Q: What are the target and the starting design, and how do they fit together?

A: The target is 50S ribosomal protein L6, from the PVC group, and the binder is a helical miniprotein of 92 residues. Every structure and binding effect described here is computed, not measured.

Q: Here are the sequences.

Target: MTSIEGVGFKAAVQGTNLNLSLGFSHPILFPIPKDIKITVADQTKITIQGADKKVVGQVAADIRRYYPPEPYKGKGVRYAGEQIRRKEGKTVQ

Starting binder: MSAAALELIRALRQNYTLIAQDYDEIARRRPGRRELRRFIIVLRGFYRTLDRFIREQQESIDPAILRRLRRERRDVRRWIRRLERYYRRYFQ

A model of the two together, with the target as the first chain:
Amino acid sequence: MTSIEGVGFKAAVQGTNLNLSLGFSHPILFPIPKDIKITVADQTKITIQGADKKVVGQVAADIRRYYPPEPYKGKGVRYAGEQIRRKEGKTVQ
Amino acid sequence: MSAAALELIRALRQNYTLIAQDYDEIARRRPGRRELRRFIIVLRGFYRTLDRFIREQQESIDPAILRRLRRERRDVRRWIRRLERYYRRYFQ
Repeated sequence: MTSIEGVGFKAAVQGTNLNLSLGFSHPILFPIPKDIKITVADQTKITIQGADKKVVGQVAADIRRYYPPEPYKGKGVRYAGEQIRRKEGKTVQ
Repeated sequence: MSAAALELIRALRQNYTLIAQDYDEIARRRPGRRELRRFIIVLRGFYRTLDRFIREQQESIDPAILRRLRRERRDVRRWIRRLERYYRRYFQ
């Protein structure tokens, strides 16, 4: 199970697709793989569940790629628990 | 070809259509640095997804569909190159 959260975009499940509103005139329709369950809270918190952790990770990475984190202002898509990773990455750099 | 693969193809073709419309709008006006950078990122993300699908499924996809997907991949790459050149020229 992997969770990601976005600031400055909105997401909603639409049938077999995840609708990603990235701030342009038209959204991106992200197809949800067959054995993957995606749920969305508050239009910004995306939870990805599946038996194959490799596929779950790939889906999370693909979504994040559409809106990578911007400098410290928090805009973009980040992983849940990235606060722990952010502390390690920023502190040790 | 599986039902899951057909749904993926439908979504990819839908996204291409939507992205092409956004590209035409952005190409006609002078976008700001942030908007242009973000749209280039969207194009690159879509290109990677489309390219991965083609590479993984090219032996199992109907030839006519494969030709269309390859044409669309080529278009997206062309748009990325044009917009990156514009970005470099005007925004550094």

Which parts meet?

A: Binder helix 1 follows the target's loop and strand from F24 to P31. Helix 2 also reaches target F24, along with the stretch from D62 to P68.

Q: What does the binder mutation G45A do?

A: The mutant is far more likely to bind, by the model. Glycine in helix 2 only grazes target R65 and Y66, whereas alanine rests against both. Its methyl group probably fills a gap and steadies the helix. G45A is carried forward.

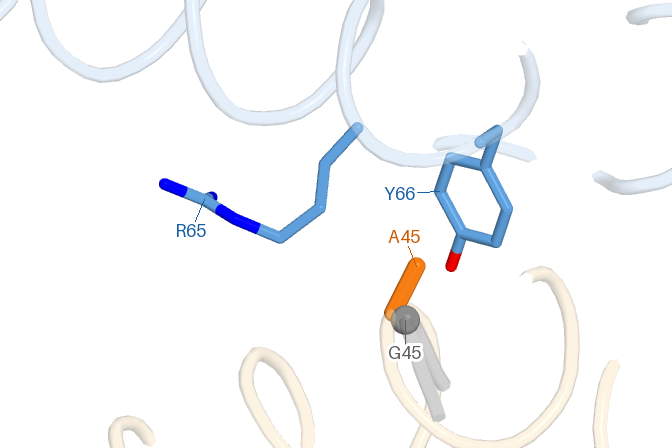
G45A near target R65 and Y66, with the old side chain gray, the new one orange and target residues blue. Only one of the repeated predictions is pictured each time, with dashes for its possible hydrogen bonds; the text goes by what most predictions agree on, which may be fewer bonds.

Q: What about R38V, in the same helix?

A: It is predicted to impair binding severely and is dropped. Arginine hydrogen-bonds to the backbone of target L22 and lies against F24 and Y67. With valine, which lacks that reach and any side-chain donor, the binder has no reliable placement.

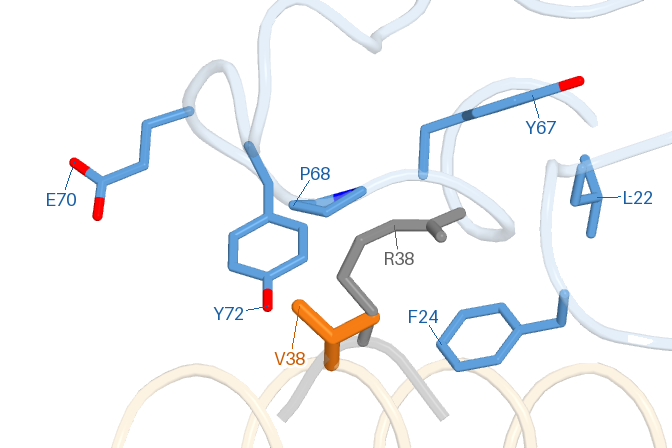
R38V with target L22, F24 and Y67.

Q: And N15S, in helix 1?

A: The calculation rates it level with the best design so far, so asparagine stays. Serine loses the packing against target L29 but keeps the hydrogen bond to its backbone, which may be the more important role.

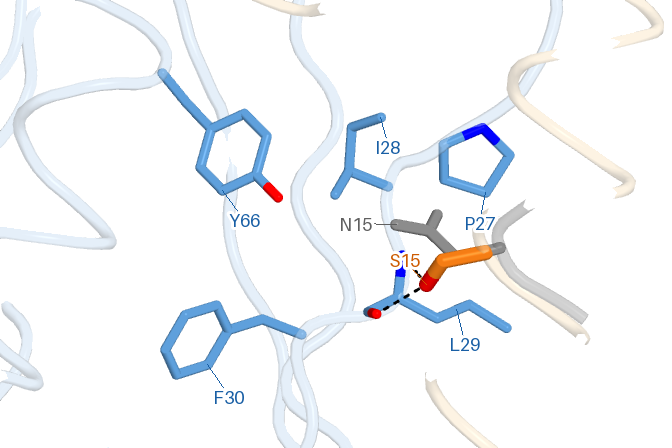
N15S beside target I28 and L29.

Q: How does E25D fare?

A: Predicted binding is essentially unchanged, and the mutation is not kept. Glutamate in helix 1 hydrogen-bonds to target S25, while the shorter aspartate hardly reaches it. That bond seems to contribute little.

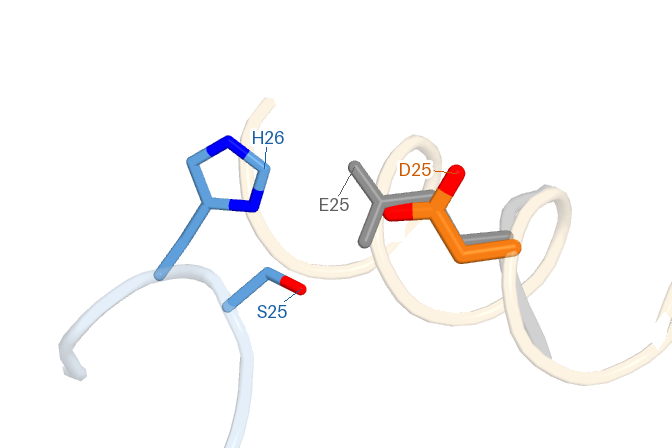
E25D near target S25 and H26.

Q: What happens with R48T, in helix 2?

A: The model sees little difference, so arginine remains. Threonine still touches target R65 and removes a positive charge from beside it, but that relief brings no evident gain.

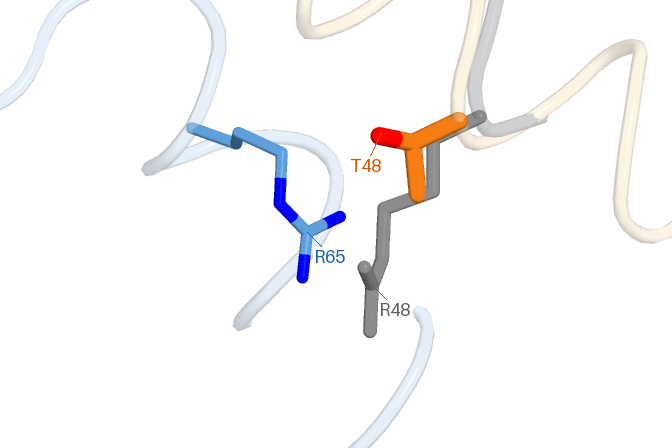
R48T next to target R65.

Q: What does R38F do?

A: It is strongly disfavored by the calculation and set aside. No dependable complex emerges. A ring could in principle pair with target F24 or Y67, but cannot replace arginine's bond to the L22 backbone, so bulk alone appears insufficient.

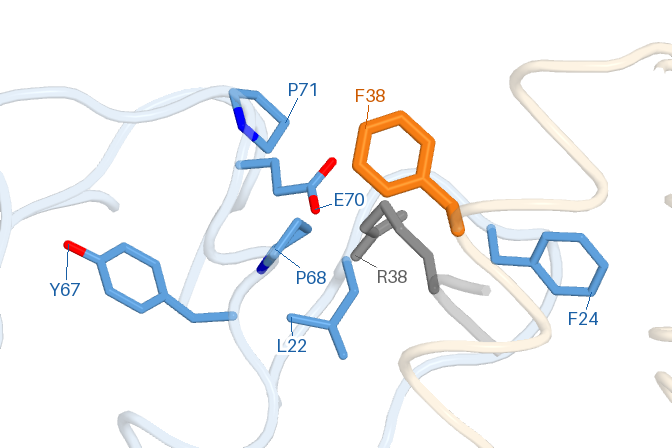
R38F among target L22, F24 and Y67.

Q: And V42P?

A: This mutant is less likely to bind, by the model, and valine stays. Valine nestles among target F24, I28 and Y66, while proline retains only F24. Contacts along helix 1 shift too, with binder Q21 leaving target H26. Proline may distort helix 2.

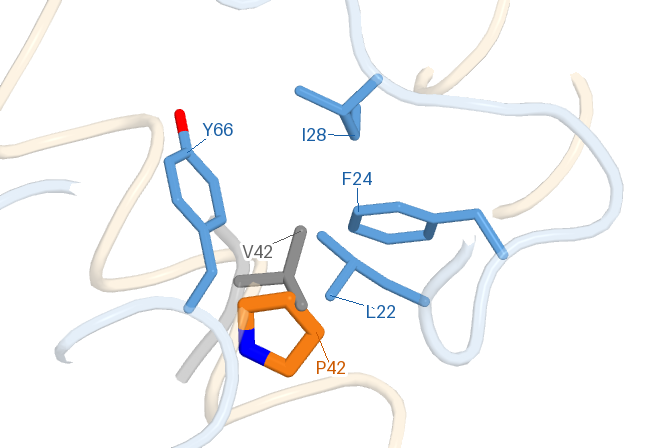
V42P with target F24, I28 and Y66.

Q: What comes of N15V?

A: Predicted binding suffers badly, and the mutation is discarded. The model cannot settle on a bound arrangement. Unlike asparagine and serine, valine has no side-chain group to bond with the backbone of target L29, a plausible cause.

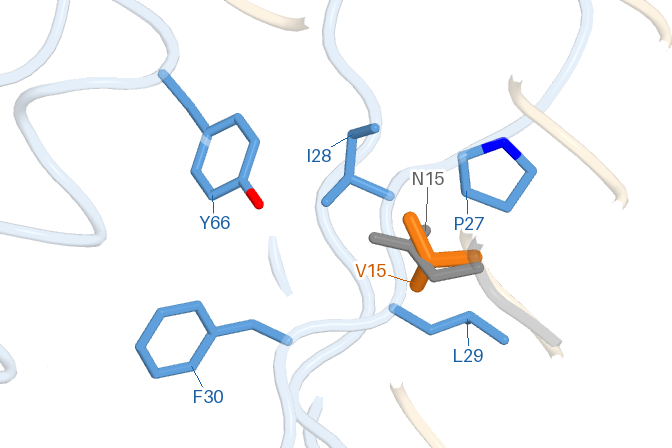
N15V laid onto the earlier design's pose, near target I28 and L29.

Q: How about L8N, early in helix 1?

A: The calculation disfavors it, so leucine remains. Leucine covers target P31, which asparagine scarcely meets. A proline ring presumably suits a nonpolar partner better.

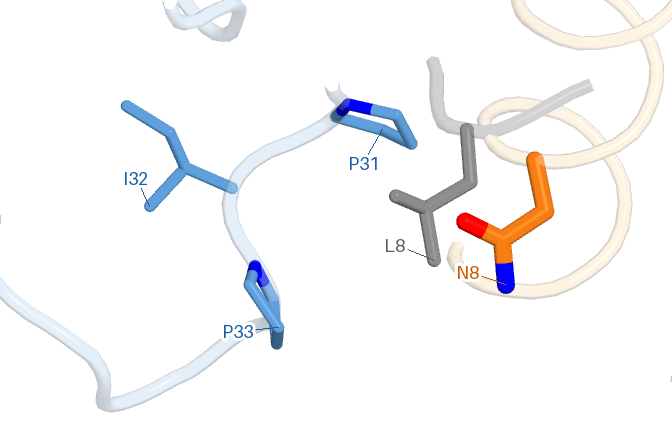
L8N near target P31 and P33.

Q: What if R34K, R38A and F39Y come together in helix 2?

A: The mutant is much less likely to bind, by the model, and none is kept. Originally, binder R34 hydrogen-bonds to target Y67 and forms a salt bridge with E70, R38 holds the L22 backbone, and F39 touches F24. The mutant's placement is uncertain. Losing R38 could suffice, given the earlier mutants, but the effects cannot be separated.

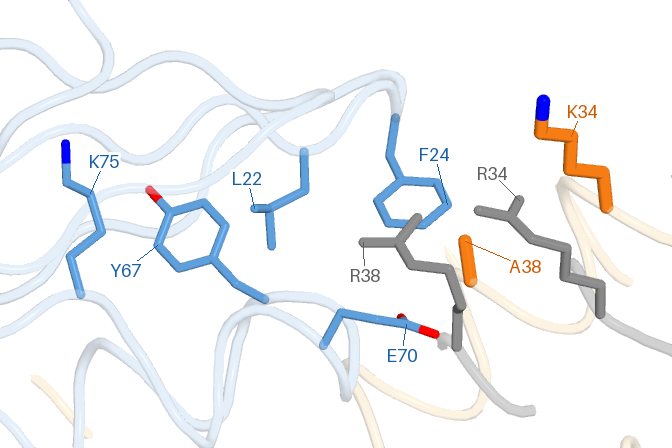
R38A and R34K with target L22, F24, Y67 and E70.

Q: And A11I, D22L and V42Y together?

A: They are predicted to impair binding and are dropped. Binder I11 reaches beyond target P31 to N17 and L29, and Y42 adds target L22. However, leucine at binder position 22 gives up aspartate's hydrogen bonds to target H26, despite gaining F24. Binder Q14, L18 and I19 also lose contacts with the target strand. The added bulk may disturb the fit, though no single mutation can be blamed.

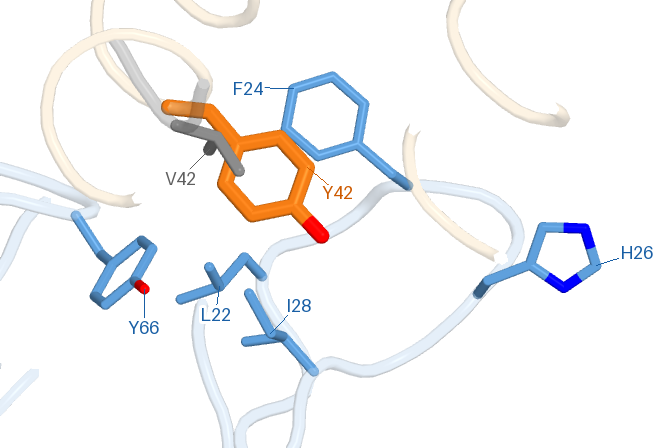
V42Y among target L22, F24, I28 and Y66.

Q: What does E7T do in helix 1?

A: It is favored by the calculation and joins the best design so far. Glutamate and threonine both merely brush target T16, so the contacts do not explain the gain.

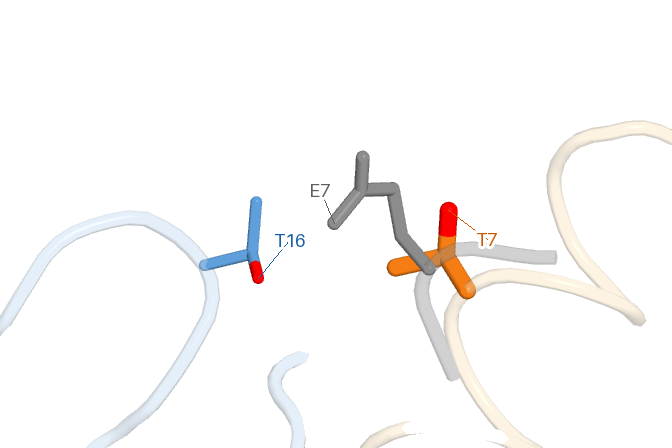
E7T near target T16.

Q: How do R34N, R37K and I41E fare together?

A: The calculation weighs heavily against them, and none is retained. Binder R37 has no lasting target contact, but R34 pairs with target E70 and I41 rests on P68. The mutant cannot be placed with confidence. Losing the salt bridge or putting a charge against proline could each be responsible.

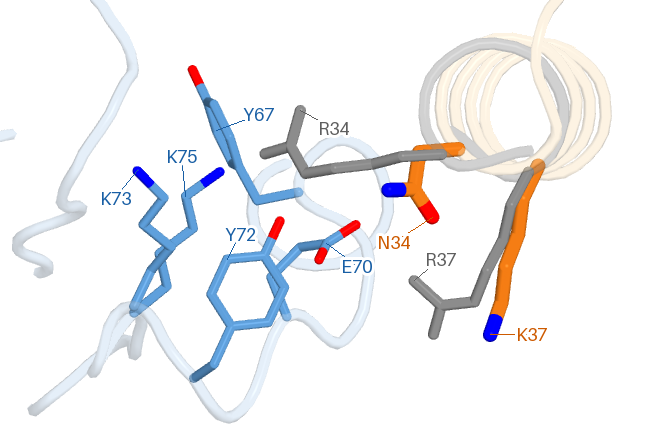
R34N and R37K near target Y67, E70 and K75.

Q: What about L8F, R48T and T49L?

A: This combination is predicted to improve binding and becomes the best design so far. Binder F8 spans target P31 and P33, where leucine meets only P31. T48 stays against target R65 without the like charge. Threonine at 49 only skims target Y66, while leucine settles against F30 and P31. Binder A4, T7 and F46 also gain contacts. R48T alone was neutral earlier, so wider nonpolar coverage is a likely explanation, though neither L8F nor T49L is isolated.

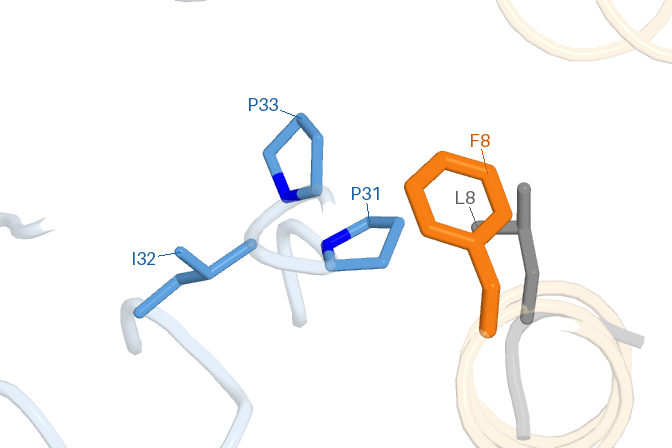
L8F beside target P31 and P33.

Q: And T7N, N15D and E72A?

A: By the model, this mutant is less likely to bind, and it is not kept. Binder N7 gains a hydrogen bond to target T16, D15 retains the contacts with L29, and position 72, in helix 3, has no steady target contact either way. Elsewhere, binder F8 leaves target P33, L18 leaves L29, and Q21 loses its bond to H26. Which mutation drives this is unclear.

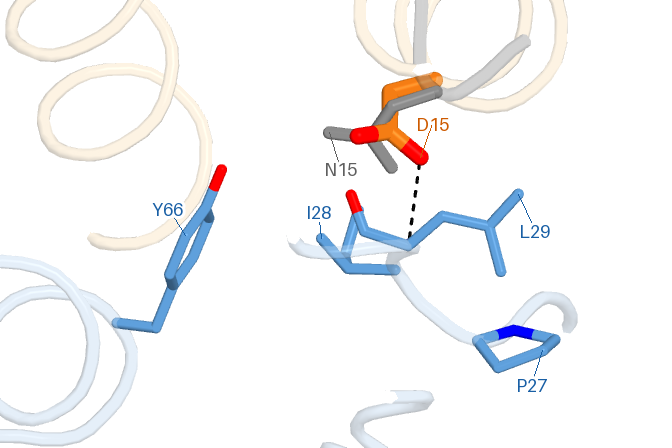
N15D near target I28 and L29.

Q: What happens with A4E, N15D and I19L?

A: They are predicted to impair binding sharply and are dropped. Each helix 1 position keeps its target partner: K34, L29 and I28, respectively. Yet binder T7 and L18 lose contacts, and D22 loses its bond to the backbone of target H26, suggesting a shifted helix.

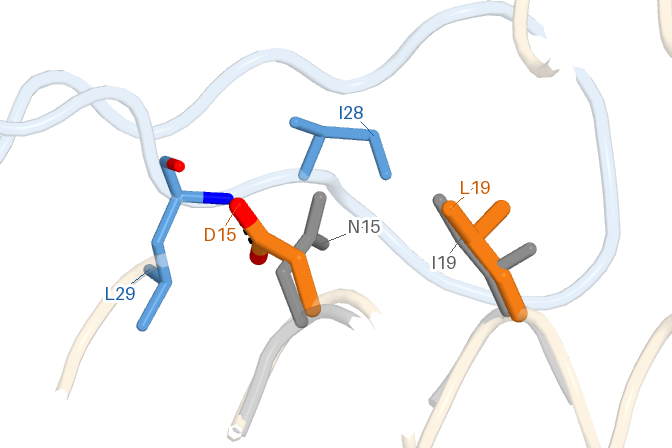
N15D and I19L near target I28 and L29, with the old binder laid onto the new pose.

Q: And N15D alone?

A: It is strongly disfavored by the calculation, so asparagine stays. The modelled bond to the target L29 backbone persists, but binder T7, L18 and Q21 lose interactions. Charged aspartate cannot donate a hydrogen bond as asparagine and serine can, and may be costly to bury. It could account for both preceding losses, though why the mutant with T7N and E72A suffers less is unexplained.

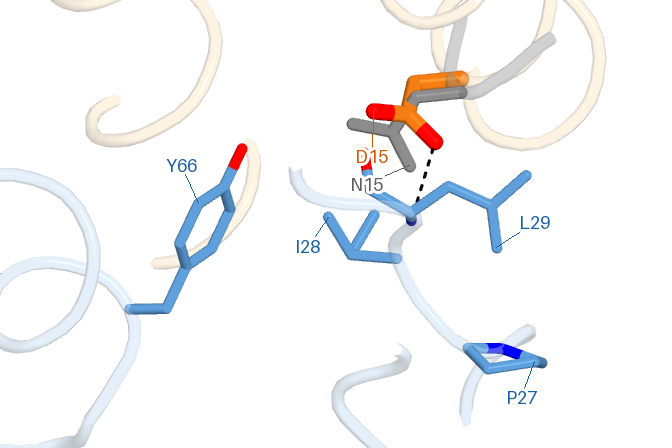
N15D with target P27, I28, L29 and Y66.

Q: Which design is best overall?

A: The one carrying E7T, L8F, G45A, R48T and T49L. It is far more likely to bind than the start, by the model, and its predicted interface is confident.

Final binder: MSAAALTFIRALRQNYTLIAQDYDEIARRRPGRRELRRFIIVLRAFYTLLDRFIREQQESIDPAILRRLRRERRDVRRWIRRLERYYRRYFQ

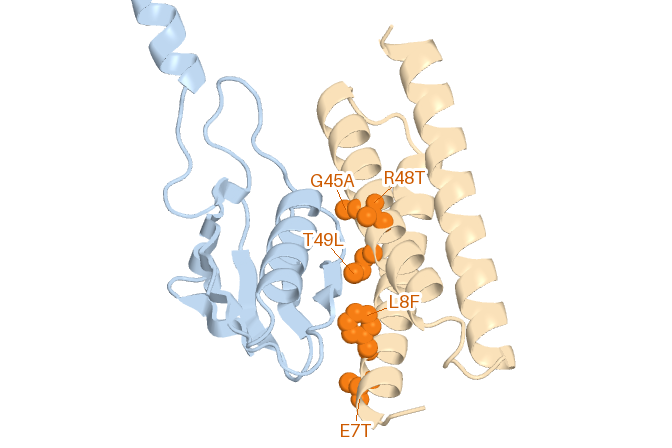
The final complex, target pale blue and binder pale orange, with side chains that differ from the start as orange spheres.

Q: What does this target want from a binder?

A: The predictions favor arginine at binder position 38, reaching the target L22 backbone, and a small, neutral hydrogen-bonding residue at 15, facing L29. They favor alanine over glycine at 45 against target R65 and Y66, valine over proline at 42, and threonine over glutamate at 7. Nonpolar side chains at 8 and 49 suit the patch around target P31, though the evidence for 49 comes from a combination. Binder D22, R34 and I41 look worth keeping, also on combined evidence, while 25 and 48 tolerate the changes tried. The predictions warn against replacing R38, putting valine or aspartate at 15, or placing asparagine at 8.